The starting design was a 67-residue minibinder that lay with its first helix across the zinc-finger domain-containing protein of an IS204/IS1001/IS1096/IS1165 transposase from Lentilactobacillus rapi. All structures and binding effects here are model predictions, and experiments might show otherwise.

Target sequence: MEELIGQLDANLKVDNLQINHQTIEFWIHSKNSESPCPKCHQYSQKIHGHYIHTIQDLPIQGKTVYLHINVKRFQCTNPQCSVKTFGEYFKFSEPKAQKTKRLVDTIVDLSLDKSSLTAVYDFHQIGIKVKKSSLCNYQKKNSSN

Starting binder: QFNFESEDFSPKDVLADLFVAYALGKKNKEKFKEFVEERSKRYREAGLKEQLEKFEKTAKKLLKKIN

Predicted complex (target, then binder):
């Protein structure tokens, strides 16, 4: 299980694990000591706080996987930047995303020859929680590339 | 290794197996092929002929999507 988390980012550490009937939940944090500002792209090492962000990842044995990430909040140290603080950057997700990029990409690829309702039903059966509206939005983003 | 060590070989396991294998193997065609071969072996050894056929048919379709 930790190998799948390490494939998202090698600097992730699992702090706790809970296995339920329908879900597997990980509490994780990053070993990274710095992160780039989303506006000016300068790296900051000044930690200003943290918050929990919950994101869905690939299912494990038909169970829905949630990552509860203790995200560091950094202070932007560029005096010319209008951003004061920002959340830690992760390559595997967009800011405030509810699903990892690898999960979204695979949902899109495996839904293209199905109706949205059929795709949502099938994904739910294998531990992937996705709403029809979300699926439609993901497909629009992918097709505009 | 995509450690799916489960005794459950239901039809939804076929889709689940391929979903994760494709997601992890999208940028590595050889890893996807290795997973397909390993899982096919497990279906064959368990005597799950219909699951094996469905698995291999879907895996072949997904392999065409990997660049």
């Amino acid at each position: 299980m930790e190998e799948l988390i390490g494939q998202l980012d090698a600097n992730l550490k699992v702090d706790n694990l809970q296995i339920n009937h329908q879900t597997i939940e990980f509490w994780i944090h990053s070993k990274n000591s710095e992160s780039p500002c989303p506006k000016c792209h300068q790296y900051s090492q000044k930690i200003h706080g943290h918050y929990i962000h919950t994101i869905q990842d690939l299912p494990i044995q038909g169970k829905t996987v949630y990552l509860h990430i203790n995200v560091k909040r950094f202070q932007c140290t560029n005096p010319q930047c209008s951003v004061k603080t920002f959340g830690e950057y992760f390559k595997f997700s967009e800011p405030k995303a509810q699903k990892t990029k690898r999960l979204v990409d695979t949902i899109v690829d495996l839904s293209l020859d199905k109706s949205s309702l059929t795709a949502v039903y099938d994904f739910h059966q294998i531990g992937i929680k996705v709403k029809k509206s979300s699926l439609c939005n993901y497909q629009k983003k992918n097709s505009s590339n | 290794q995509f450690n799916f060590e489960s005794e459950d070989f239901s039809p939804k396991d076929v889709l689940a197996d391929l979903f994760v294998a494709y997601a992890l193997g999208k940028k590595n065609k050889e890893k996807f092929k290795e997973f397909v071969e390993e899982r096919s072996k497990r279906y064959r050894e368990a005597g799950l002929k219909e699951q094996l056929e469905k698995f291999e048919k879907t895996a072949k379709k997904l392999l065409k999507k990997i660049n």

The binder's Phe19 sat in a hydrophobic pocket formed by target Leu58, Pro59, Leu103, Thr106, Ile107, Leu110, Phe123, Ile126 and Ile128. Along the same helix, Leu15 and Ala16 leaned on target Ile126, while Ala23 and Leu24 met target Leu58. At an acidic edge of the site, binder Tyr22, Lys26 and Lys65 engaged target Asp109, and binder Lys61 paired with target Asp113. This design was the first parent, the best design so far against which a variant was compared.

The first variant, F19M/Y22A/K65R, replaced the binder's pocket residue along with Tyr22 and Lys65, which hydrogen-bonded to target Asp109 and its backbone, respectively. Next to the parent, it was predicted to bind worse. No reliable pose emerged. Losing two aromatic rings may have cost packing, but the swaps could not be judged separately.

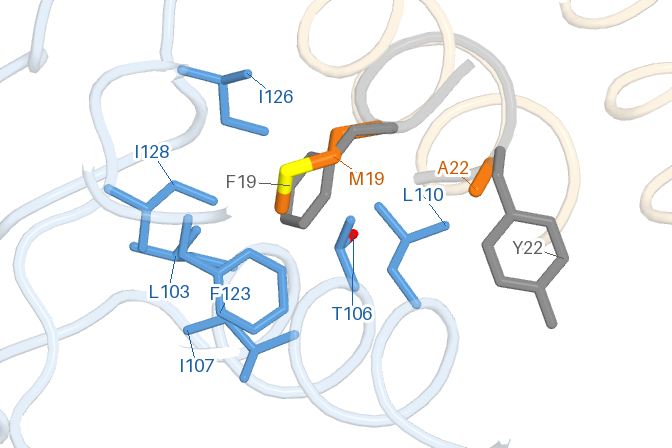
F19M and Y22A near target Thr106, Leu110 and Phe123, with old side chains gray, new ones orange and target residues blue. Throughout, dashed lines are the polar contacts of just the one model drawn; the description keeps to bonds found in a majority of the models.

E5L/L15G/F19V changed the binder's Glu5, a loop residue with no steady partner, Leu15, which rested on target Asp122 and Ile126, and Phe19. The computed effect was about neutral for binding, and the parent stayed. Val19 reached only target Leu110 and Ile126, and Gly15 grazed the latter. Binder Leu5 brushed target Gln61, against which binder Ser6 now packed. The other swaps may have offset the emptier pocket.

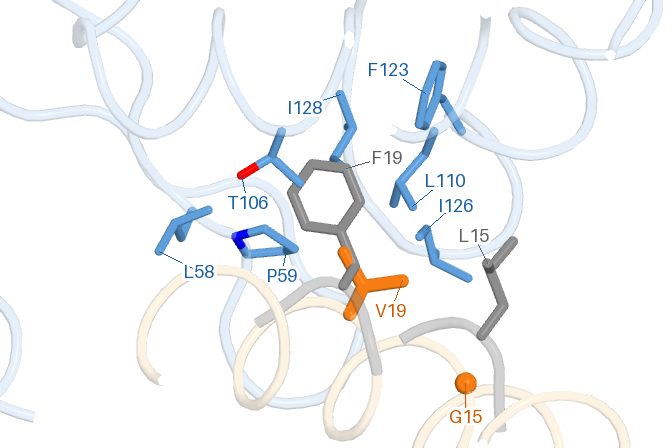
F19V and L15G with target Leu58, Leu110, Phe123 and Ile126.

A16S/T58K altered binder Ala16, which touched target Ile126, and Thr58, which had no lasting contact from the third helix. With these swaps, the modelled hold on the target tightened greatly, and the variant became the parent. The pose shifted: Ser16 lay against target Gln61 and hydrogen-bonded to the backbone of Gly62. Binder Val20 gained target Leu58 and binder Tyr22 gained target Leu110, while the binder's Leu15 and Leu62 lost their packing. Since Lys58 found no partner, the small new hydroxyl seemed the likelier cause, though neither swap was tried alone.

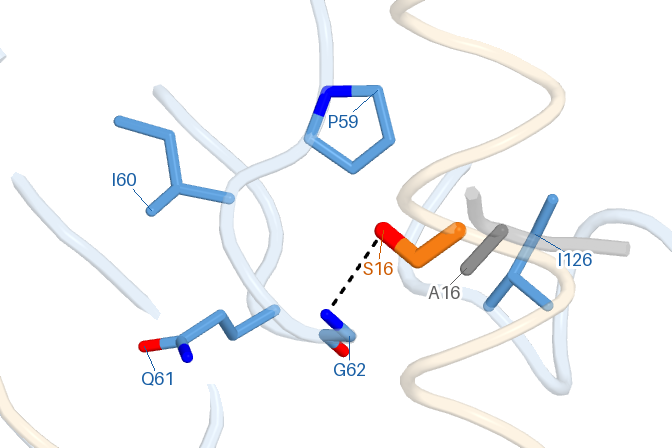
A16S beside target Pro59, Gln61, Gly62 and Ile126.

L15W/S16R/Y22L replaced that serine, together with Leu15, now only grazing target Ile126, and Tyr22, which lay on target Thr106, Asp109 and Leu110. Put simply, the binder was predicted to stick far less tightly. It could not be placed with confidence. Bulky tryptophan and arginine may have crowded the interface, and leucine could not supply the tyrosine's hydrogen bond.

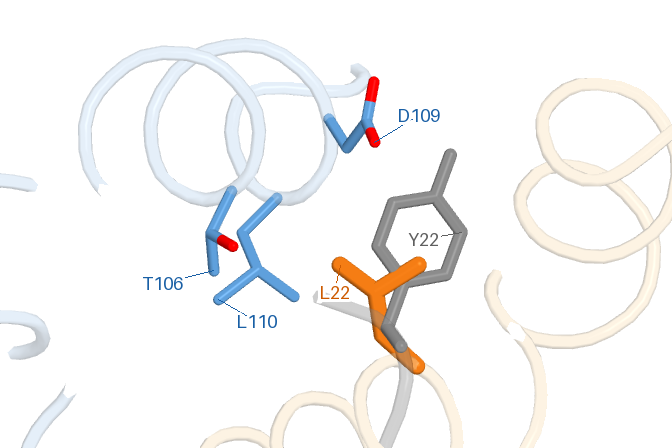
Y22L beside target Thr106, Asp109 and Leu110.

Y22E/A23D/K31L changed binder Tyr22 again, plus Ala23, nestled against target Leu58 and Thr106, and Lys31, which brushed target Gln7 from the second helix. Predicted binding went sharply down from the parent, and the pose was uncertain. Glu22 would plausibly repel target Asp109, while Asp23 would have to shed water to fit where a methyl group had sat.

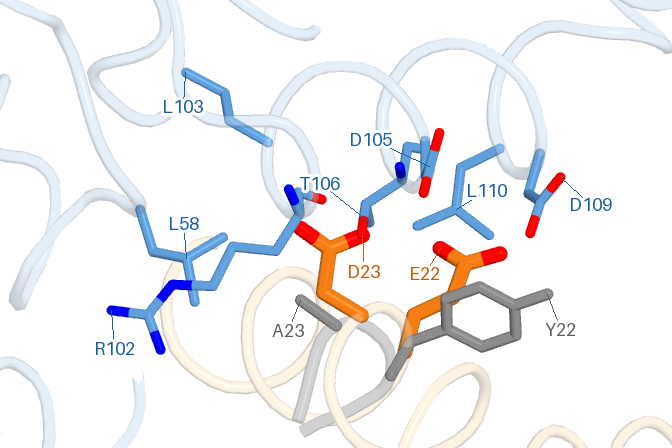
Y22E and A23D laid onto the parent's pose, near target Leu58, Thr106 and Asp109.

F19M alone exchanged the binder's ring in the hydrophobic pocket for a flexible thioether chain. Computed affinity for the target worsened greatly, with no dependable pose to inspect. Methionine is also nonpolar, so the result suggested that this parent relied on the ring's shape and rigidity as well as its greasiness.

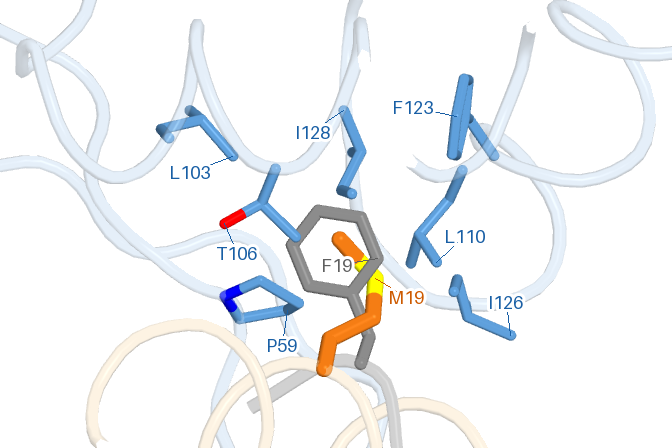
F19M among target Pro59, Leu103, Leu110, Phe123 and Ile128.

F19N put a short polar amide in place of the same pocket-filling ring. Compared with the parent, this variant was expected to bind far worse. Its position on the target was unresolved. Asparagine probably left space unfilled and found few hydrogen-bond partners among the pocket's mostly nonpolar walls.

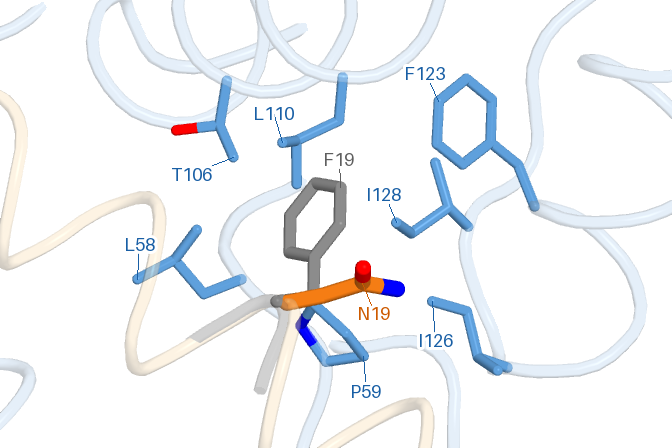
F19N laid onto the parent's pose, among target Leu58, Leu110, Phe123 and Ile126.

F2M/L24T swapped binder Phe2, then without a steady contact, and Leu24, which rested on target Leu4. The predicted effect was strongly unfavorable for binding, and no trustworthy pose resulted. Threonine is shorter, more polar and less suited to a helix than leucine, which offered one explanation, although a contribution from F2M could not be excluded.

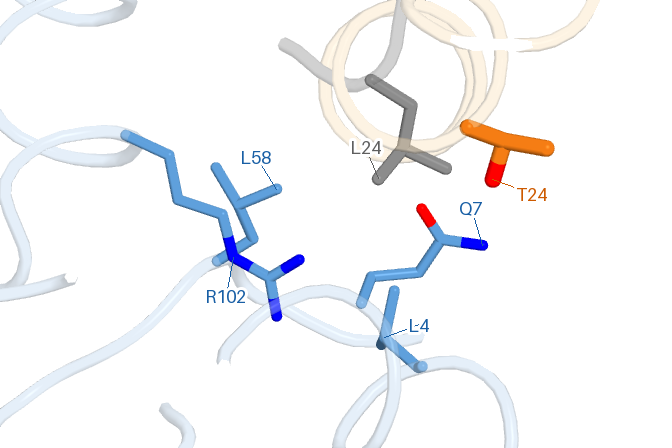
L24T near target Leu4, Gln7, Leu58 and Arg102.

L15G removed a binder side chain that only skimmed target Ile126. With it, the predicted hold on the target tightened, and the swap joined A16S/T58K in the parent. Gly15 skimmed the same residue, so the contacts did not explain the gain. Perhaps the leucine had become needless bulk in the shifted pose.

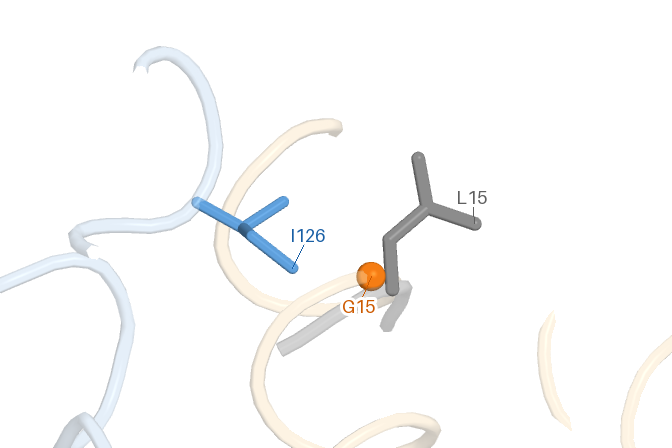
L15G beside target Ile126.

F4T/D17N/F19Y changed the binder's Phe4, which had no settled partner, Asp17, in faint contact with target Gln61, and Phe19 in the pocket. In short, the modelled binder stuck far less tightly. No clear pose formed. Burying a tyrosine hydroxyl among nonpolar side chains could have been costly, but the accompanying swaps left the cause open.

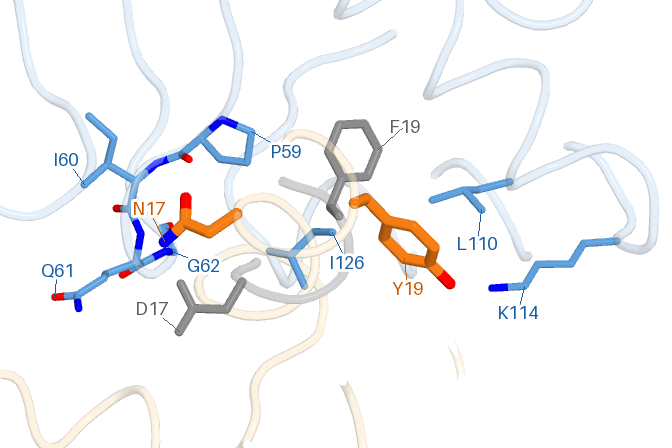
F19Y and D17N laid onto the parent's pose, near target Pro59, Gln61, Leu110 and Ile126.

F19M then replaced the pocket ring in the parent carrying Gly15. Computed binding fell steeply. Met19 touched target Pro59, Thr106, Ile107, Ile126 and Ile128, but lacked the ring's contacts with Leu58, Leu103, Leu110 and Phe123. Binder Ser16 traded its packing on target Gln61 for Pro59, and binder Val20 left target Leu58. A partly filled pocket apparently disturbed the seating of the helix.

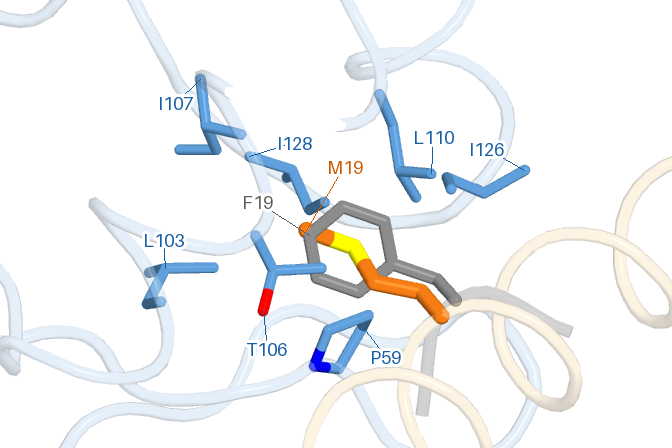
F19M among target Pro59, Thr106, Ile107, Ile126 and Ile128.

F4H/D8Y/K12L altered binder Phe4 and Asp8, loop residues without stable contacts, and Lys12, which lightly touched target Gln125 and Ile126. Predicted affinity worsened greatly, and the variant had no convincing pose. The parent's sparse contacts at these positions did not account for so large a loss.

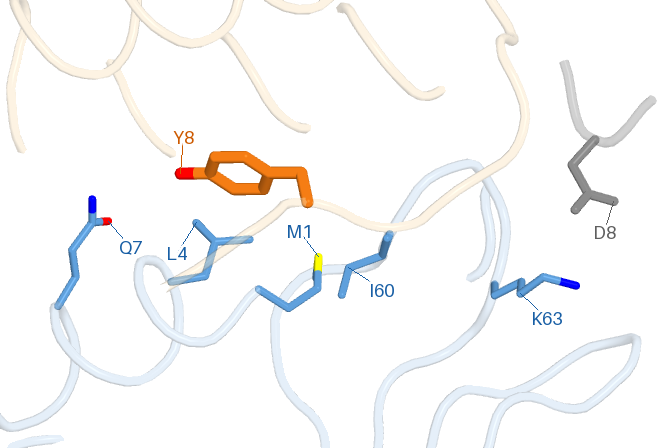
D8Y laid onto the parent's pose, near target Met1, Leu4, Ile60 and Lys63.

S16E replaced the binder serine that packed against target Gln61 and hydrogen-bonded to the backbone of Gln61 and Gly62. Next to the parent, it was predicted to bind far worse. Without a reliable pose, the reason could only be inferred: a long, charged side chain probably could not fit so close to the target loop. The earlier variant carrying Arg16 was consistent with that reading.

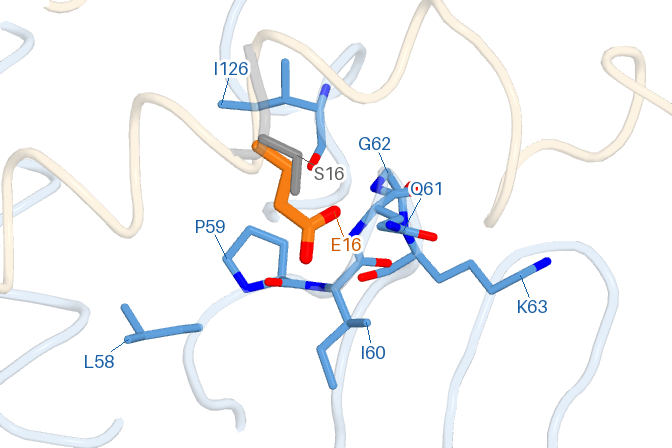
S16E laid onto the parent's pose, beside target Pro59, Gln61 and Gly62.

S6N changed a binder loop residue that had no regular contact with the target. The modelled effect was roughly neutral for binding, and the parent was retained. Asn6 likewise found no partner, as might be expected of a polar exchange outside the interface. Binder Phe4 picked up target Ile24 without evident benefit.

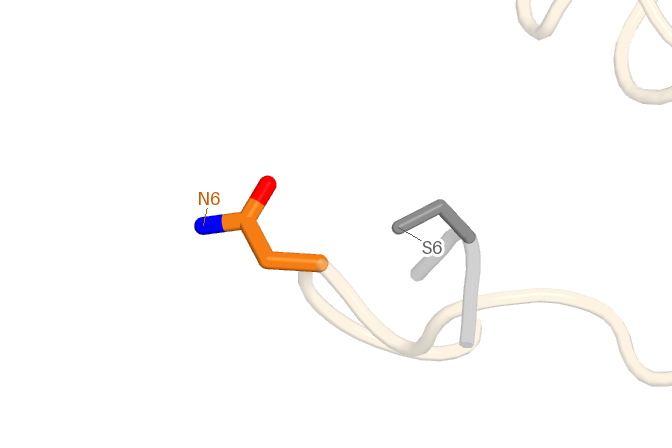
S6N with the parent laid onto the new pose and no target residue close enough to draw.

K31Q removed the charge from binder Lys31, which only just reached target Gln7. With this swap, the computed hold on the target loosened greatly, and the pose became doubtful. So faint a contact did not explain the result. The lysine may have mattered through longer-range electrostatics or the binder's own fold.

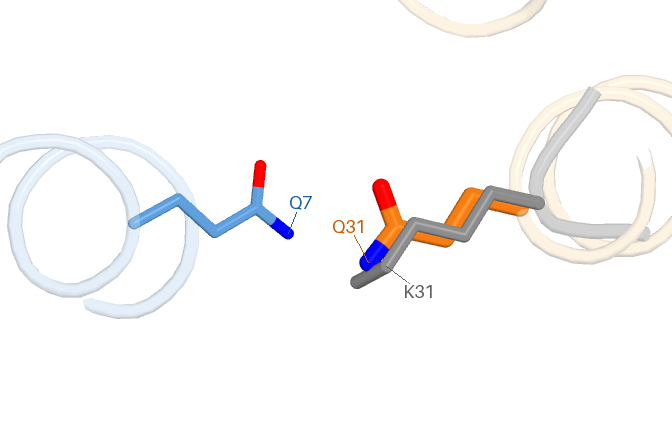
K31Q laid onto the parent's pose, near target Gln7.

F2Q/F19Y changed the binder's Phe2, still without a steady partner, and added a hydroxyl to its pocket ring. Put simply, the binder was expected to stick far less tightly. No credible placement was found. Both variants containing Tyr19 had now fared badly, hinting that the pocket had no place for a polar tip, though neither isolated that swap.

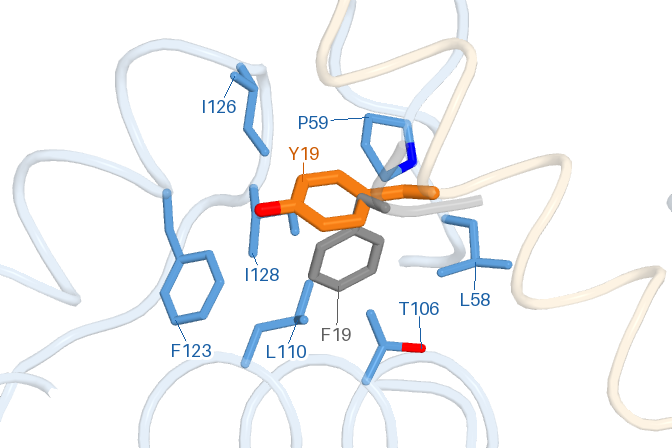
F19Y among target Leu58, Pro59, Leu110, Phe123 and Ile128.

S6N/D13A/V14M changed binder Ser6 and Val14, neither in steady contact, and Asp13, which grazed target Gln61 and Gly62. Predicted binding went up, and all three swaps passed into the parent. Ala13 packed against target Gln61, while Asn6 and Met14 stayed unengaged. The backbone of binder Asp8 gained a hydrogen bond to target Gln61, and binder Phe4 settled onto target Ile19 and Ile24. Trading aspartate for small, helix-friendly alanine may have let this end of the binder approach more closely. S6N alone had been neutral, but D13A and V14M were never separated.

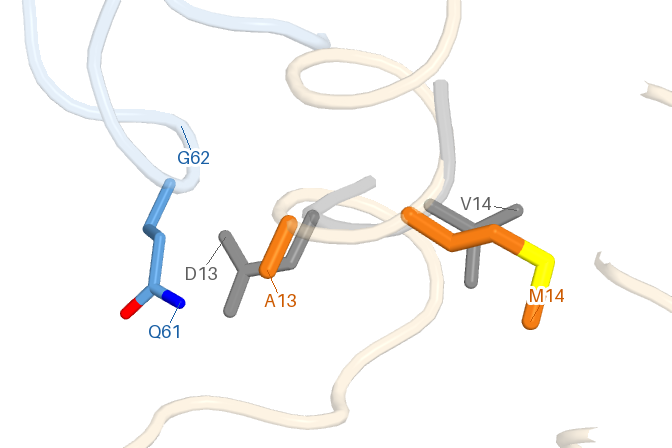
D13A and V14M with target Gln61 and Gly62.

F2E put an acid in place of binder Phe2, which in this parent lay on target Met1 and Leu17. Modelled affinity was about maintained, and the swap was not kept. Glu2 merely brushed target Ile19. Binder Asp8 lost its hydrogen bond to target Gln61, while binder Val20 gained target Leu4. The ring's contacts seemed either minor or readily offset.

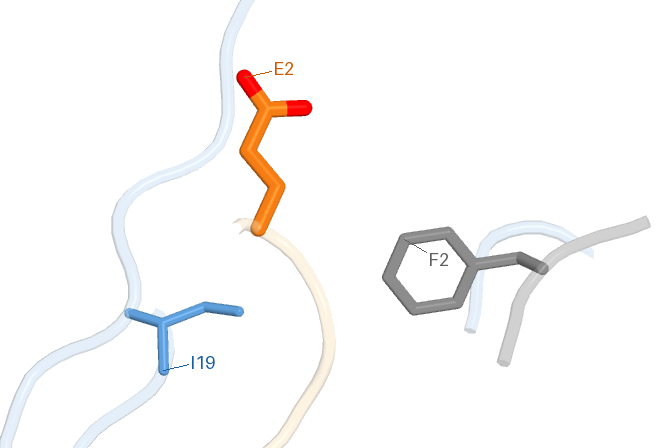
F2E near target Ile19, with the parent laid onto the new pose.

F4Y/A13F/F19L replaced binder Phe4, now bedded on target Met1, Ile19, Ile24, Ile60 and Gln61, together with binder Ala13, beside that glutamine, and Phe19 in the pocket. Set against the parent, it was predicted to bind far worse. Tyr4 kept no steady contact, and Leu19 missed target Leu58, Leu103 and Ile107. Phe13 lay on target Gln61 and Gly62, but binder Asp8 and Ser16 lost their hydrogen bonds to Gln61. New packing of binder Leu24 on target Gln7, and a salt bridge from binder Lys27 to target Asp109, apparently could not compensate. Any of the swaps might have contributed.

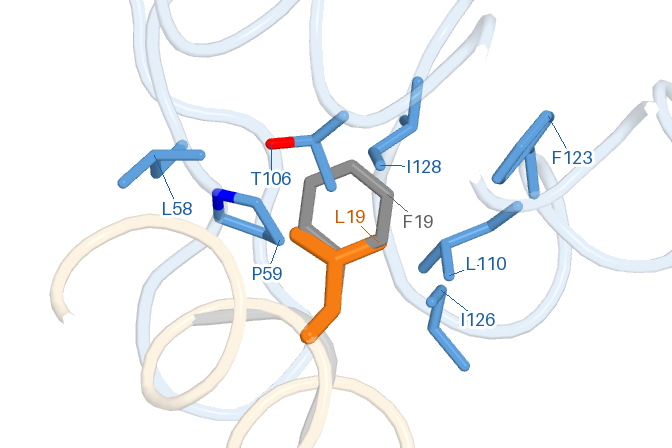
F19L among target Leu58, Pro59, Thr106, Leu110 and Phe123.

The best design overall was therefore S6N/D13A/V14M/L15G/A16S/T58K. It was predicted to bind far better than the starting design, and its interface was modelled with confidence.

Final binder: QFNFENEDFSPKAMGSDLFVAYALGKKNKEKFKEFVEERSKRYREAGLKEQLEKFEKKAKKLLKKIN

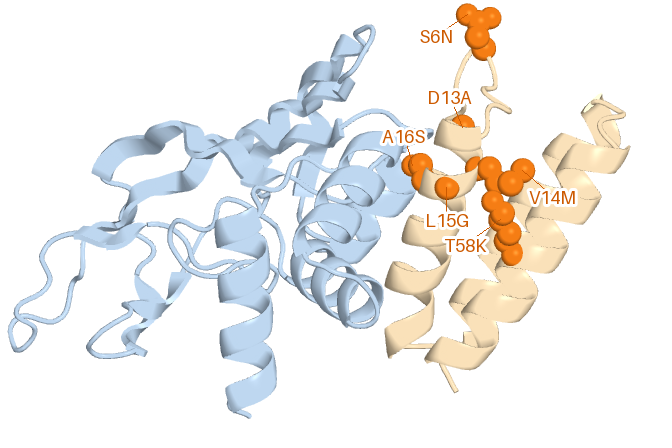
The final complex, with the target pale blue, the binder pale orange and side chains that differ from the start as orange spheres.

Above all, the predictions favored phenylalanine at binder position 19, filling the target pocket between Leu58, Leu110, Phe123 and Ile126. Methionine and asparagine each did much worse alone, as did combinations containing tyrosine or leucine. Valine broke even only alongside other swaps in the starting design. Near the target's Gln61 and Gly62 loop and neighboring Ile126, the predictions favored small binder residues: a hydrogen-bonding serine at 16, alanine at 13 and glycine at 15, although only the glycine's benefit was isolated.

Around that core, the favored design kept nonpolar binder side chains on nonpolar surfaces, with Phe4 on target Ile19 and Ile24, Val20 and Ala23 on target Leu58, and Leu24 on target Leu4. It met target Asp109 with Tyr22 and Lys26, and target Asp113 with Lys65. Binder positions 2 and 6 each tolerated a polar swap, whereas Lys31 was best left alone despite its slight contact. The predictions argued against shrinking the pocket ring or making it polar, against long charged side chains at position 16 and, less certainly, against acids at positions 22 and 23 beside the target's acidic edge.